# Nanobody variants against a glutaredoxin domain-containing protein

The target was a glutaredoxin domain-containing protein. The site comprised a helical face and its neighbouring loops. All structures and binding outcomes described here were computed, not measured.

Target sequence: MLKLPIIKIYGANRCHKTQYYIHYFKSRNINFQFYDVEENEFYADELRNLYENRKLNFPTIVIGTKRLRNPKETEIGKELQKLTEK

Starting nanobody: EVQLQESGGGLVQAGGSLRLSCAASGSDLSDHFVGWYRQAPGKQREVVAVIAEGDSIFYVDSVKGRFTISRDNAKNTVYLQMNSLKPEDTAVYYCNVDDDDDDSDFEWGKGTLVTVSS

Here is the predicted structure of the unmutated complex.
């Protein structure tokens, strides 16, 4: 199976860490979808359903099947590297 | 509870420099994303610069090459060195930290005013 999965960012425009990751992916020409959970309750509920405690921790970044809750940049780099090695 | 205090603002002529400080008490900044924001009169607060855990850095295009964000973990302080200041940099500058909780309990500080005269 050879394809790059869709990358999803659940977060808020006001959040500097969310903004950091938006620019992180843009600057690397990596496609992603941004879901503003403060402006859209549907996306807030989606994020709540990803975790048993139902907390809205942002940013939450989904890369393929991996869900990264408030990740460090090195965690993101590792997951991107795994995708290119596949 | 984290308490953030911005300082270092003032009146400066275009082309000048200022160094802003973001000092924290109640929590350690060293393992957090710290962002500088600014809010000009009549405009929304915007992100200016971000320093990540491990000290990776992001700047918005309008300040790239002129502003430098840095961290001094011994002093639990994040700095914003602002060089080549322009009148459009005039704003109240705020710092804030990343939040593990979605409740949006962030309390913005008073900020520090930067006024750049032409």
């Amino acid at each position: 199976m050879l394809k790059l999965p869709i990358i999803k960012i659940y977060g808020a425009n006001r959040c500097h860490k969310t903004q950091y990751y938006i620019h992180y992916f843009k600057s690397r020409n990596i496609n992603f979808q941004f879901y503003d959970v403060e402006e859209n309750e549907f996306y807030a509920d989606e994020l709540r359903n990803l975790y048993e405690n139902r907390k809205l921790n942002f940013p939450t970044i989904v890369i393929g099947t991996k869900r990264l809750r408030n990740p460090k940049e090195t965690e993101i780099g590792k997951e991107l590297q795994k995708l290119t090695e596949k | 509870e984290v308490q953030l205090q911005e300082s270092g603002g003032g009146l400066v002529q275009a082309g000048g420099s200022l160094r802003l400080s973001c000092a924290a008490s109640g929590s350690d900044l060293s393992d957090h994303f710290v962002g500088w924001y600014r809010q000009a009169p009549g405009k929304q607060r915007e992100v200016v610069a971000v320093i990540a855990e491990g000290d990776s850095i992001f700047y918005v295009d309008s300040v790239k090459g002129r502003f430098t964000i840095s961290r001094d973990n011994a002093k639990n302080t994040v700095y914003l060195q602002m060089n080549s200041l322009k009148p459009e940099d005039t704003a109240v500058y705020y710092c804030n930290v990343d939040d593990d909780d979605d409740d949006s309990d962030f309390e913005w500080g008073k900020g520090t005013l930067v006024t750049v005269s032409s």

Residues are numbered sequentially along each chain, not by an antibody scheme. The starting nanobody met target H16, K17, Y20, Y21, H23 and E73 through its three CDR loops and framework residues Y37 and V47. Each round applied swaps to the incumbent, the best design up to that point.

## Round 1: A52S and D103G

Binder A52 in CDR2 rested on target Y20, while D103 in CDR3 had no stable contact. The swaps were predicted to be helpful, and both were kept. S52 stayed against Y20 and hydrogen-bonded to target E73, and G103 grazed target L56 and N57. The added hydroxyl plausibly contributed, although neither swap was tested alone.

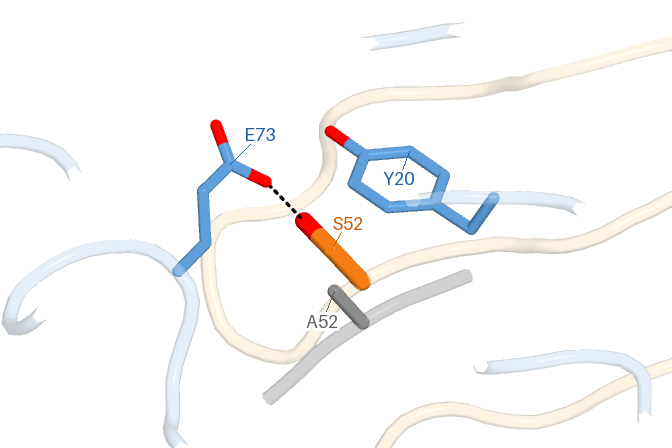
A52S beside target Y20 and E73, with the old side chain gray, the new one orange and target residues blue. Only one of the repeated predictions is pictured each time, with dashes for its possible hydrogen bonds; the text follows the consensus of the predictions, so the two can differ.

## Round 2: N96Y and D99E

In CDR3, N96 brushed target H16, and the backbone of D99 hydrogen-bonded to target N70. Together the swaps were predicted to be very harmful. No reliable binding pose emerged, perhaps because a larger side chain crowded the site.

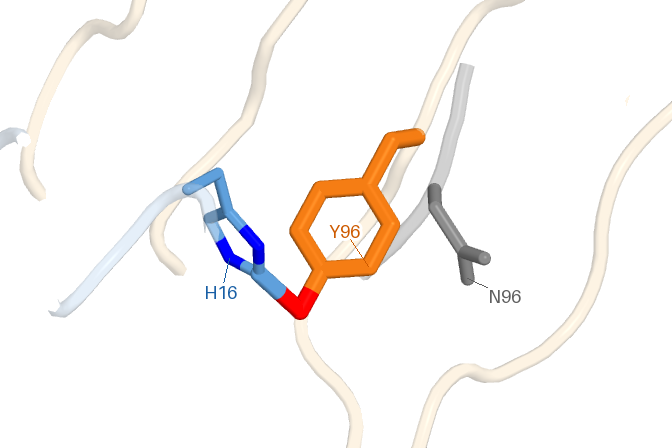
N96Y with target H16.

## Round 3: S52D and I57M

Binder S52 contacted target Y20 and E73, while I57, also in CDR2, only skimmed Y20. This pair was predicted to be severely harmful, leaving the pose uncertain. Aspartate at 52 would put a negative charge beside E73, a likely source of repulsion.

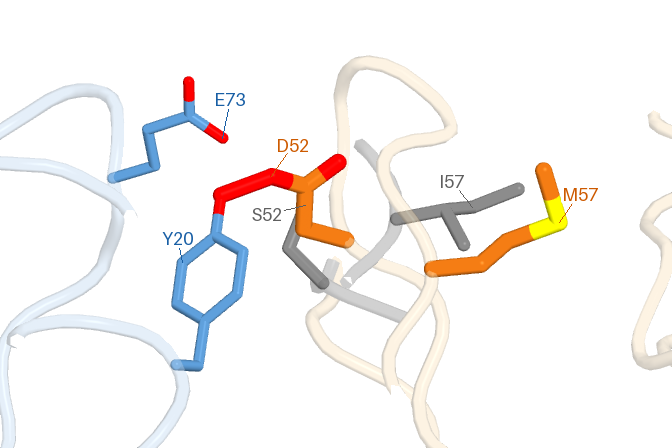
S52D and I57M with target Y20 and E73.

## Round 4: F33D and S52G

F33 in CDR1 lay against target K17, Y20 and Y21, its backbone hydrogen-bonded to target H16. Binder S52 bridged Y20 and E73. The swaps were predicted to be very harmful, and the variant could not be placed confidently. Losing a hydrophobic ring and the hydroxyl facing E73 probably removed too much support.

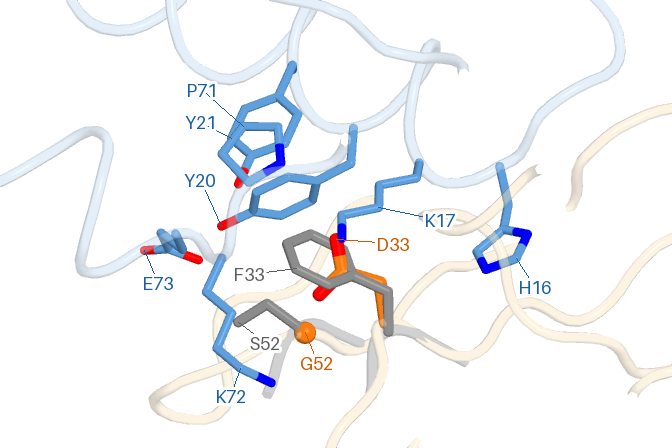
F33D and S52G, with the designs superimposed, among target H16, K17, Y20, Y21 and E73.

## Round 5: D98Y and D99T

In CDR3, D98 formed a salt bridge with target K17, and D99 bonded to target N70. The change was predicted to be harmless but no improvement, so the incumbent stayed. Y98 only grazed target H16. T99, however, lay against target C15 and K17 and hydrogen-bonded to the target F58 backbone, while binder D102 paired with target K55. These gains apparently offset the losses.

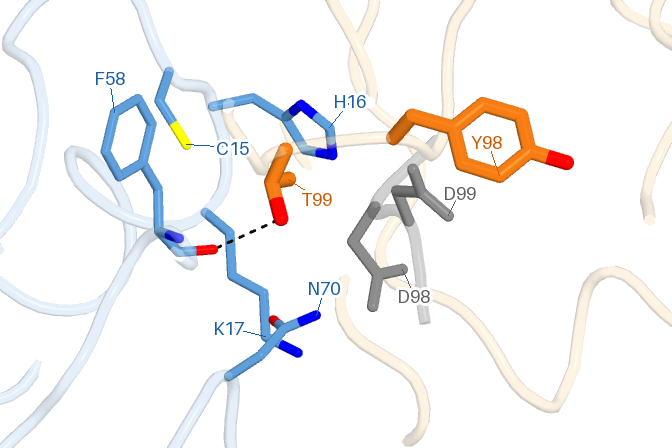
D98Y and D99T with target C15, H16, K17, F58 and N70.

## Round 6: F33N and S56M

Binder F33 covered target K17, Y20 and Y21, while S56 in CDR2 touched Y20 and hydrogen-bonded to target E73. The combination was predicted to be highly harmful, with no dependable pose. Asparagine may have been too polar for the tyrosine patch, and a methionine side chain could not donate a hydrogen bond to E73.

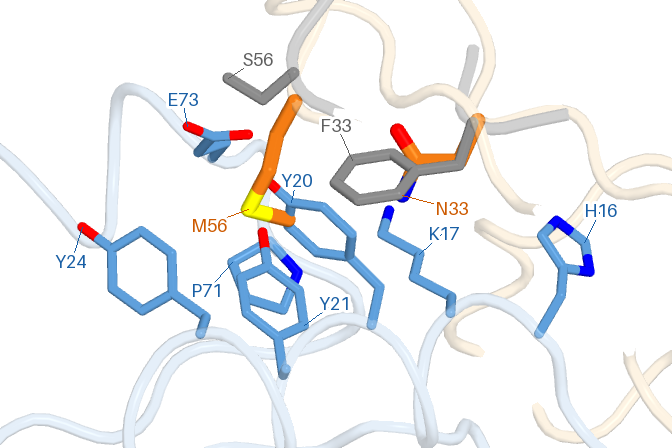
F33N and S56M, with the designs superimposed, near target K17, Y20, Y21 and E73.

## Round 7: S52T and S56Y

Both binder serines sat against target Y20 and hydrogen-bonded to target E73. Replacing them was predicted to be very harmful, and no convincing pose was found. Both replacements retained a hydroxyl, suggesting that size and geometry also mattered here.

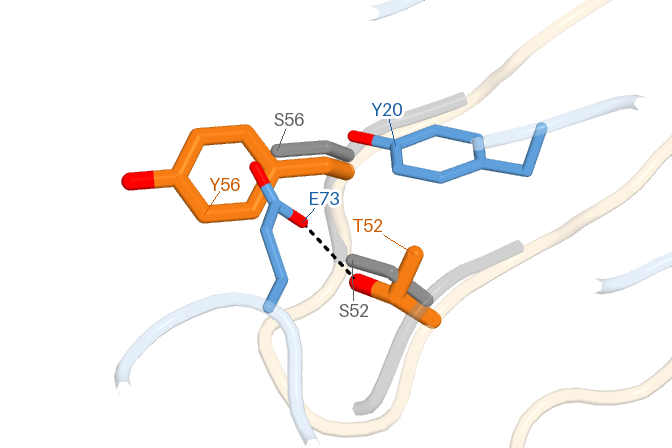
S52T and S56Y with target Y20 and E73.

## Round 8: F33Y and D101I

Binder F33 rested on target K17, Y20 and Y21, whereas D101 in CDR3 only brushed target N57. These swaps were predicted to be strongly harmful, and the pose was unresolved. The tyrosine hydroxyl may not have fitted the hydrophobic patch, but the isoleucine could also have been responsible.

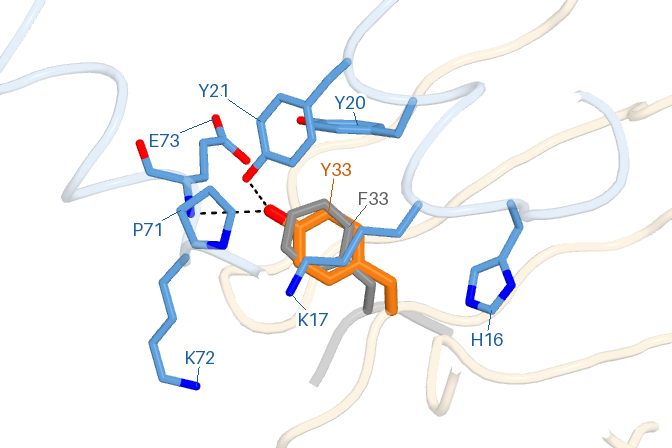
F33Y among target H16, K17, Y20, Y21 and E73.

## Round 9: V50Q and G103Y

V50 in CDR2 lay against target H16 and Y20, and G103 skimmed target L56 and N57. The pair was predicted to be harmful. In a shifted pose, Q50 kept Y20 and bonded to the H16 backbone, while Y103 reached target C15 and F58. Binder E53 paired with target K17, and binder W108 met H16. These gains apparently did not repay the losses: binder F33 left target Y21, and both it and binder Y37 lost a hydrogen bond to H16.

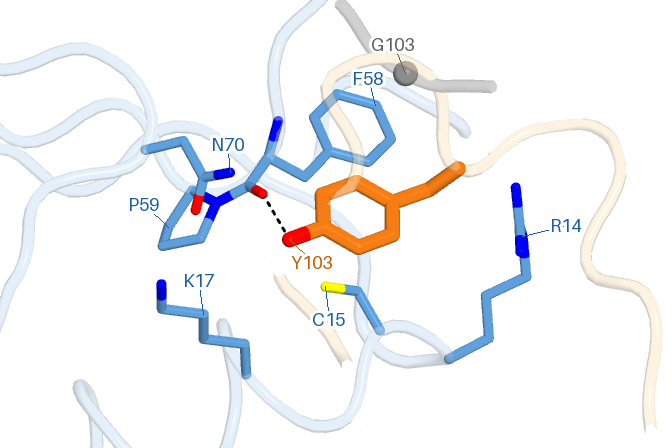
G103Y, with the designs superimposed, near target R14, C15, K17 and F58.

## Round 10: S56N and D98I

Binder S56 contacted target Y20 and E73, and D98 was salt-bridged to target K17. The result was predicted to be harmful. N56 held E73 but left Y20, I98 settled against target H16 and K17, and binder D99 lost its bond to target N70. The new nonpolar contact seemingly failed to compensate.

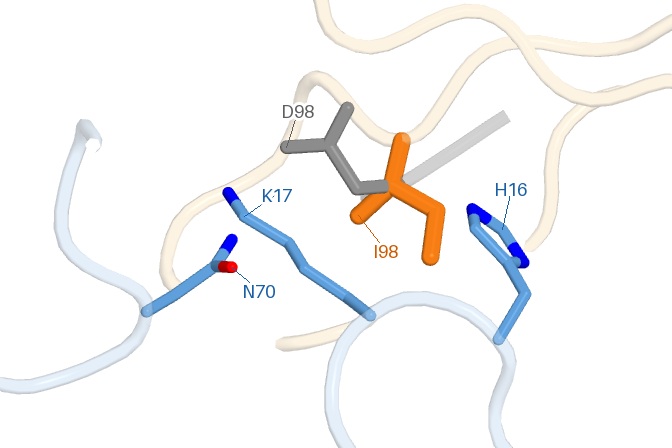
D98I with target H16, K17 and N70.

## Round 11: S52I and D102W

Binder S52 engaged target Y20 and E73, while D102 in CDR3 lightly touched target K55 and N57. The swaps were predicted to be very harmful, yielding no trustworthy pose. Isoleucine could not supply serine's hydrogen bond, and tryptophan removed a charge complementary to K55. Either may have mattered.

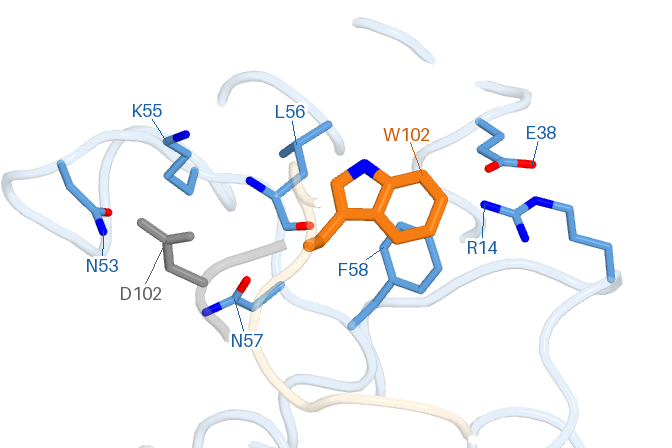
D102W, with the designs superimposed, near target K55, L56, N57 and F58.

## Round 12: F33M and S56N

Binder F33 lay on target K17, Y20 and Y21, and S56 spanned target Y20 and E73. This pairing was predicted to be helpful and became the incumbent. M33 kept those contacts and its backbone bond to target H16, and also nestled against that histidine. N56 retained both Y20 and E73. Binder D98 lost its salt bridge to K17, and binder E53 its bond to the E73 backbone. Flexible, nonpolar methionine may have fitted the patch better, though its effect was not isolated.

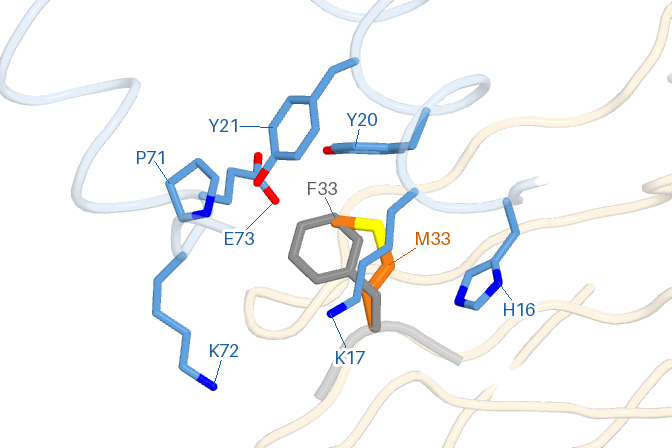
F33M among target H16, K17, Y20, Y21 and E73.

## Round 13: G54L and D101R

G54 in CDR2 had no lasting contact, and D101 grazed target N57 and R69. Both swaps were carried forward, as the pair was predicted to be helpful. L54 lay against target E73 and T74, R101 made no stable contact, and binder D105 formed a salt bridge with target R14. Leucine probably extended the buried surface, while arginine may have acted indirectly on the acidic CDR3.

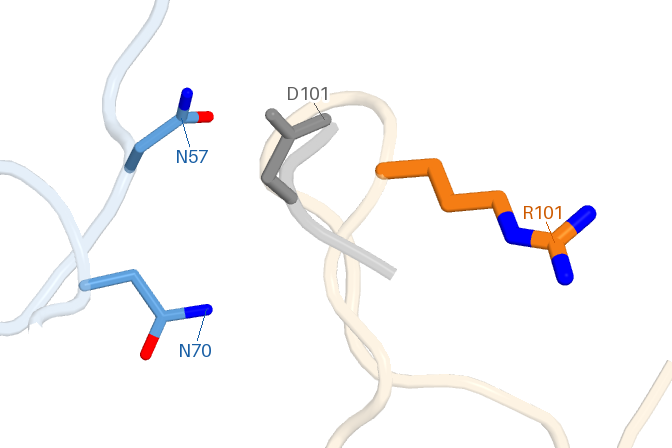
D101R with target N57 and N70.

## Round 14: V50L and D100K

Binder V50 touched target H16 and Y20, and D100 in CDR3 brushed target N57, F58 and N70. The change was predicted to be severely harmful. L50 retained only Y20, although the K100 backbone bonded to N70 and binder N56 packed against target E73. As in round 9, binder residues 33 and 37 each lost a hydrogen bond to H16, and residue 33 left target Y21. This suggested that larger residues at 50 disturbed the fit around H16.

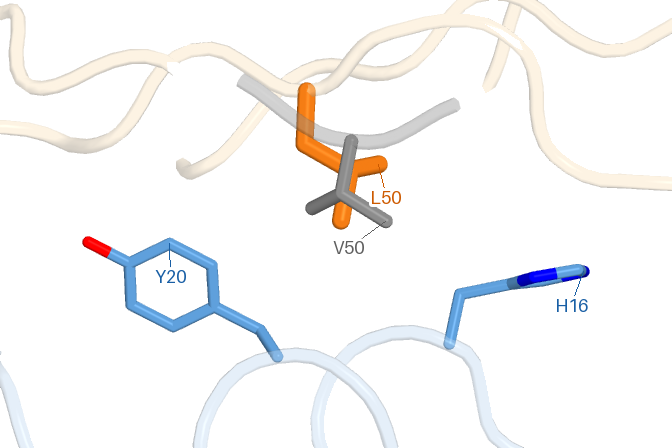
V50L with target H16 and Y20.

## Round 15: I57T and D98K

Binder I57 grazed target H23, and D98 now held target K17 through a backbone hydrogen bond. The swaps were predicted to be helpful and entered the incumbent. T57 only skimmed target Y20 and H23, but K98 stretched along target C15, K17 and F58 and hydrogen-bonded to the F58 backbone. Lysine's long chain and terminal amine probably suited this spot despite the positive K17 nearby, although threonine may have contributed.

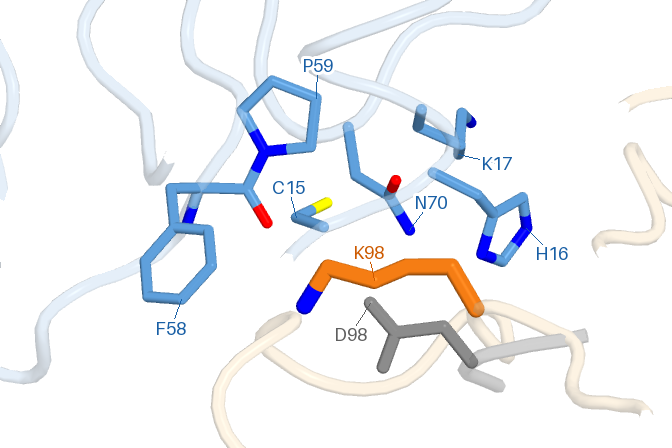
D98K with target C15, H16, K17 and F58.

## Round 16: D99T and R101D

The backbone of binder D99 bonded to target N70, while R101 had no persistent partner. These swaps were predicted to be harmful. T99 lost contact, D101 took over bonding to N70, and binder K98 left target K17. Binder Y37, V47 and N96 gained contacts with target R14, Q19 and H16, respectively, so the contacts did not clearly explain the decline.

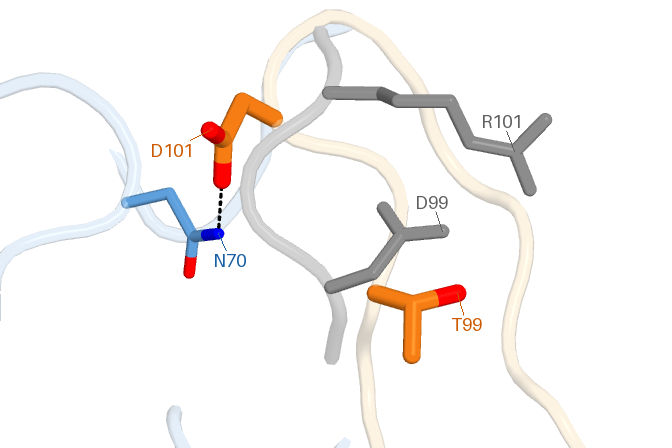
R101D and D99T with target N70.

## The best design and what the target favored

The round 15 design was best overall, carrying F33M, A52S, G54L, S56N, I57T, D98K, D101R and D103G. It was predicted to be far better than the start, with a confidently modelled interface.

Final nanobody: EVQLQESGGGLVQAGGSLRLSCAASGSDLSDHMVGWYRQAPGKQREVVAVISELDNTFYVDSVKGRFTISRDNAKNTVYLQMNSLKPEDTAVYYCNVKDDRDGSDFEWGKGTLVTVSS

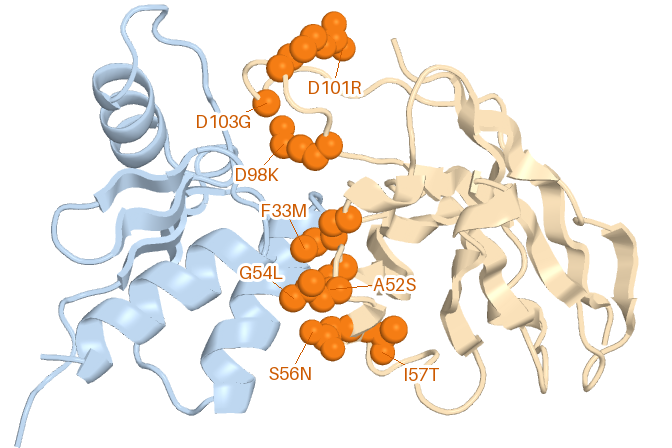
The final complex, with the target pale blue, the binder pale orange and side chains that differ from the start as orange spheres.

Because swaps came in pairs, preferences at individual positions remain inferences. The predictions favored a nonpolar core over target H16, K17, Y20 and Y21: methionine or phenylalanine at binder position 33, compact valine at 50, and framework Y37 and V47 holding H16. Beside target Y20 and E73, they favored small hydrogen-bond donors, serine at binder 52 and serine or asparagine at 56, with leucine at 54 covering target E73 and T74. In CDR3, they favored K98 reaching the target F58 backbone, D99 bonding through its backbone to target N70, and D102 opposite target K55.

The predictions argued against variants with polar groups at binder 33, larger residues at 50, bulky residues at 56, or aspartate, glycine or branched residues at 52. New peripheral contacts did not rescue designs that lost hydrogen bonds to target H16.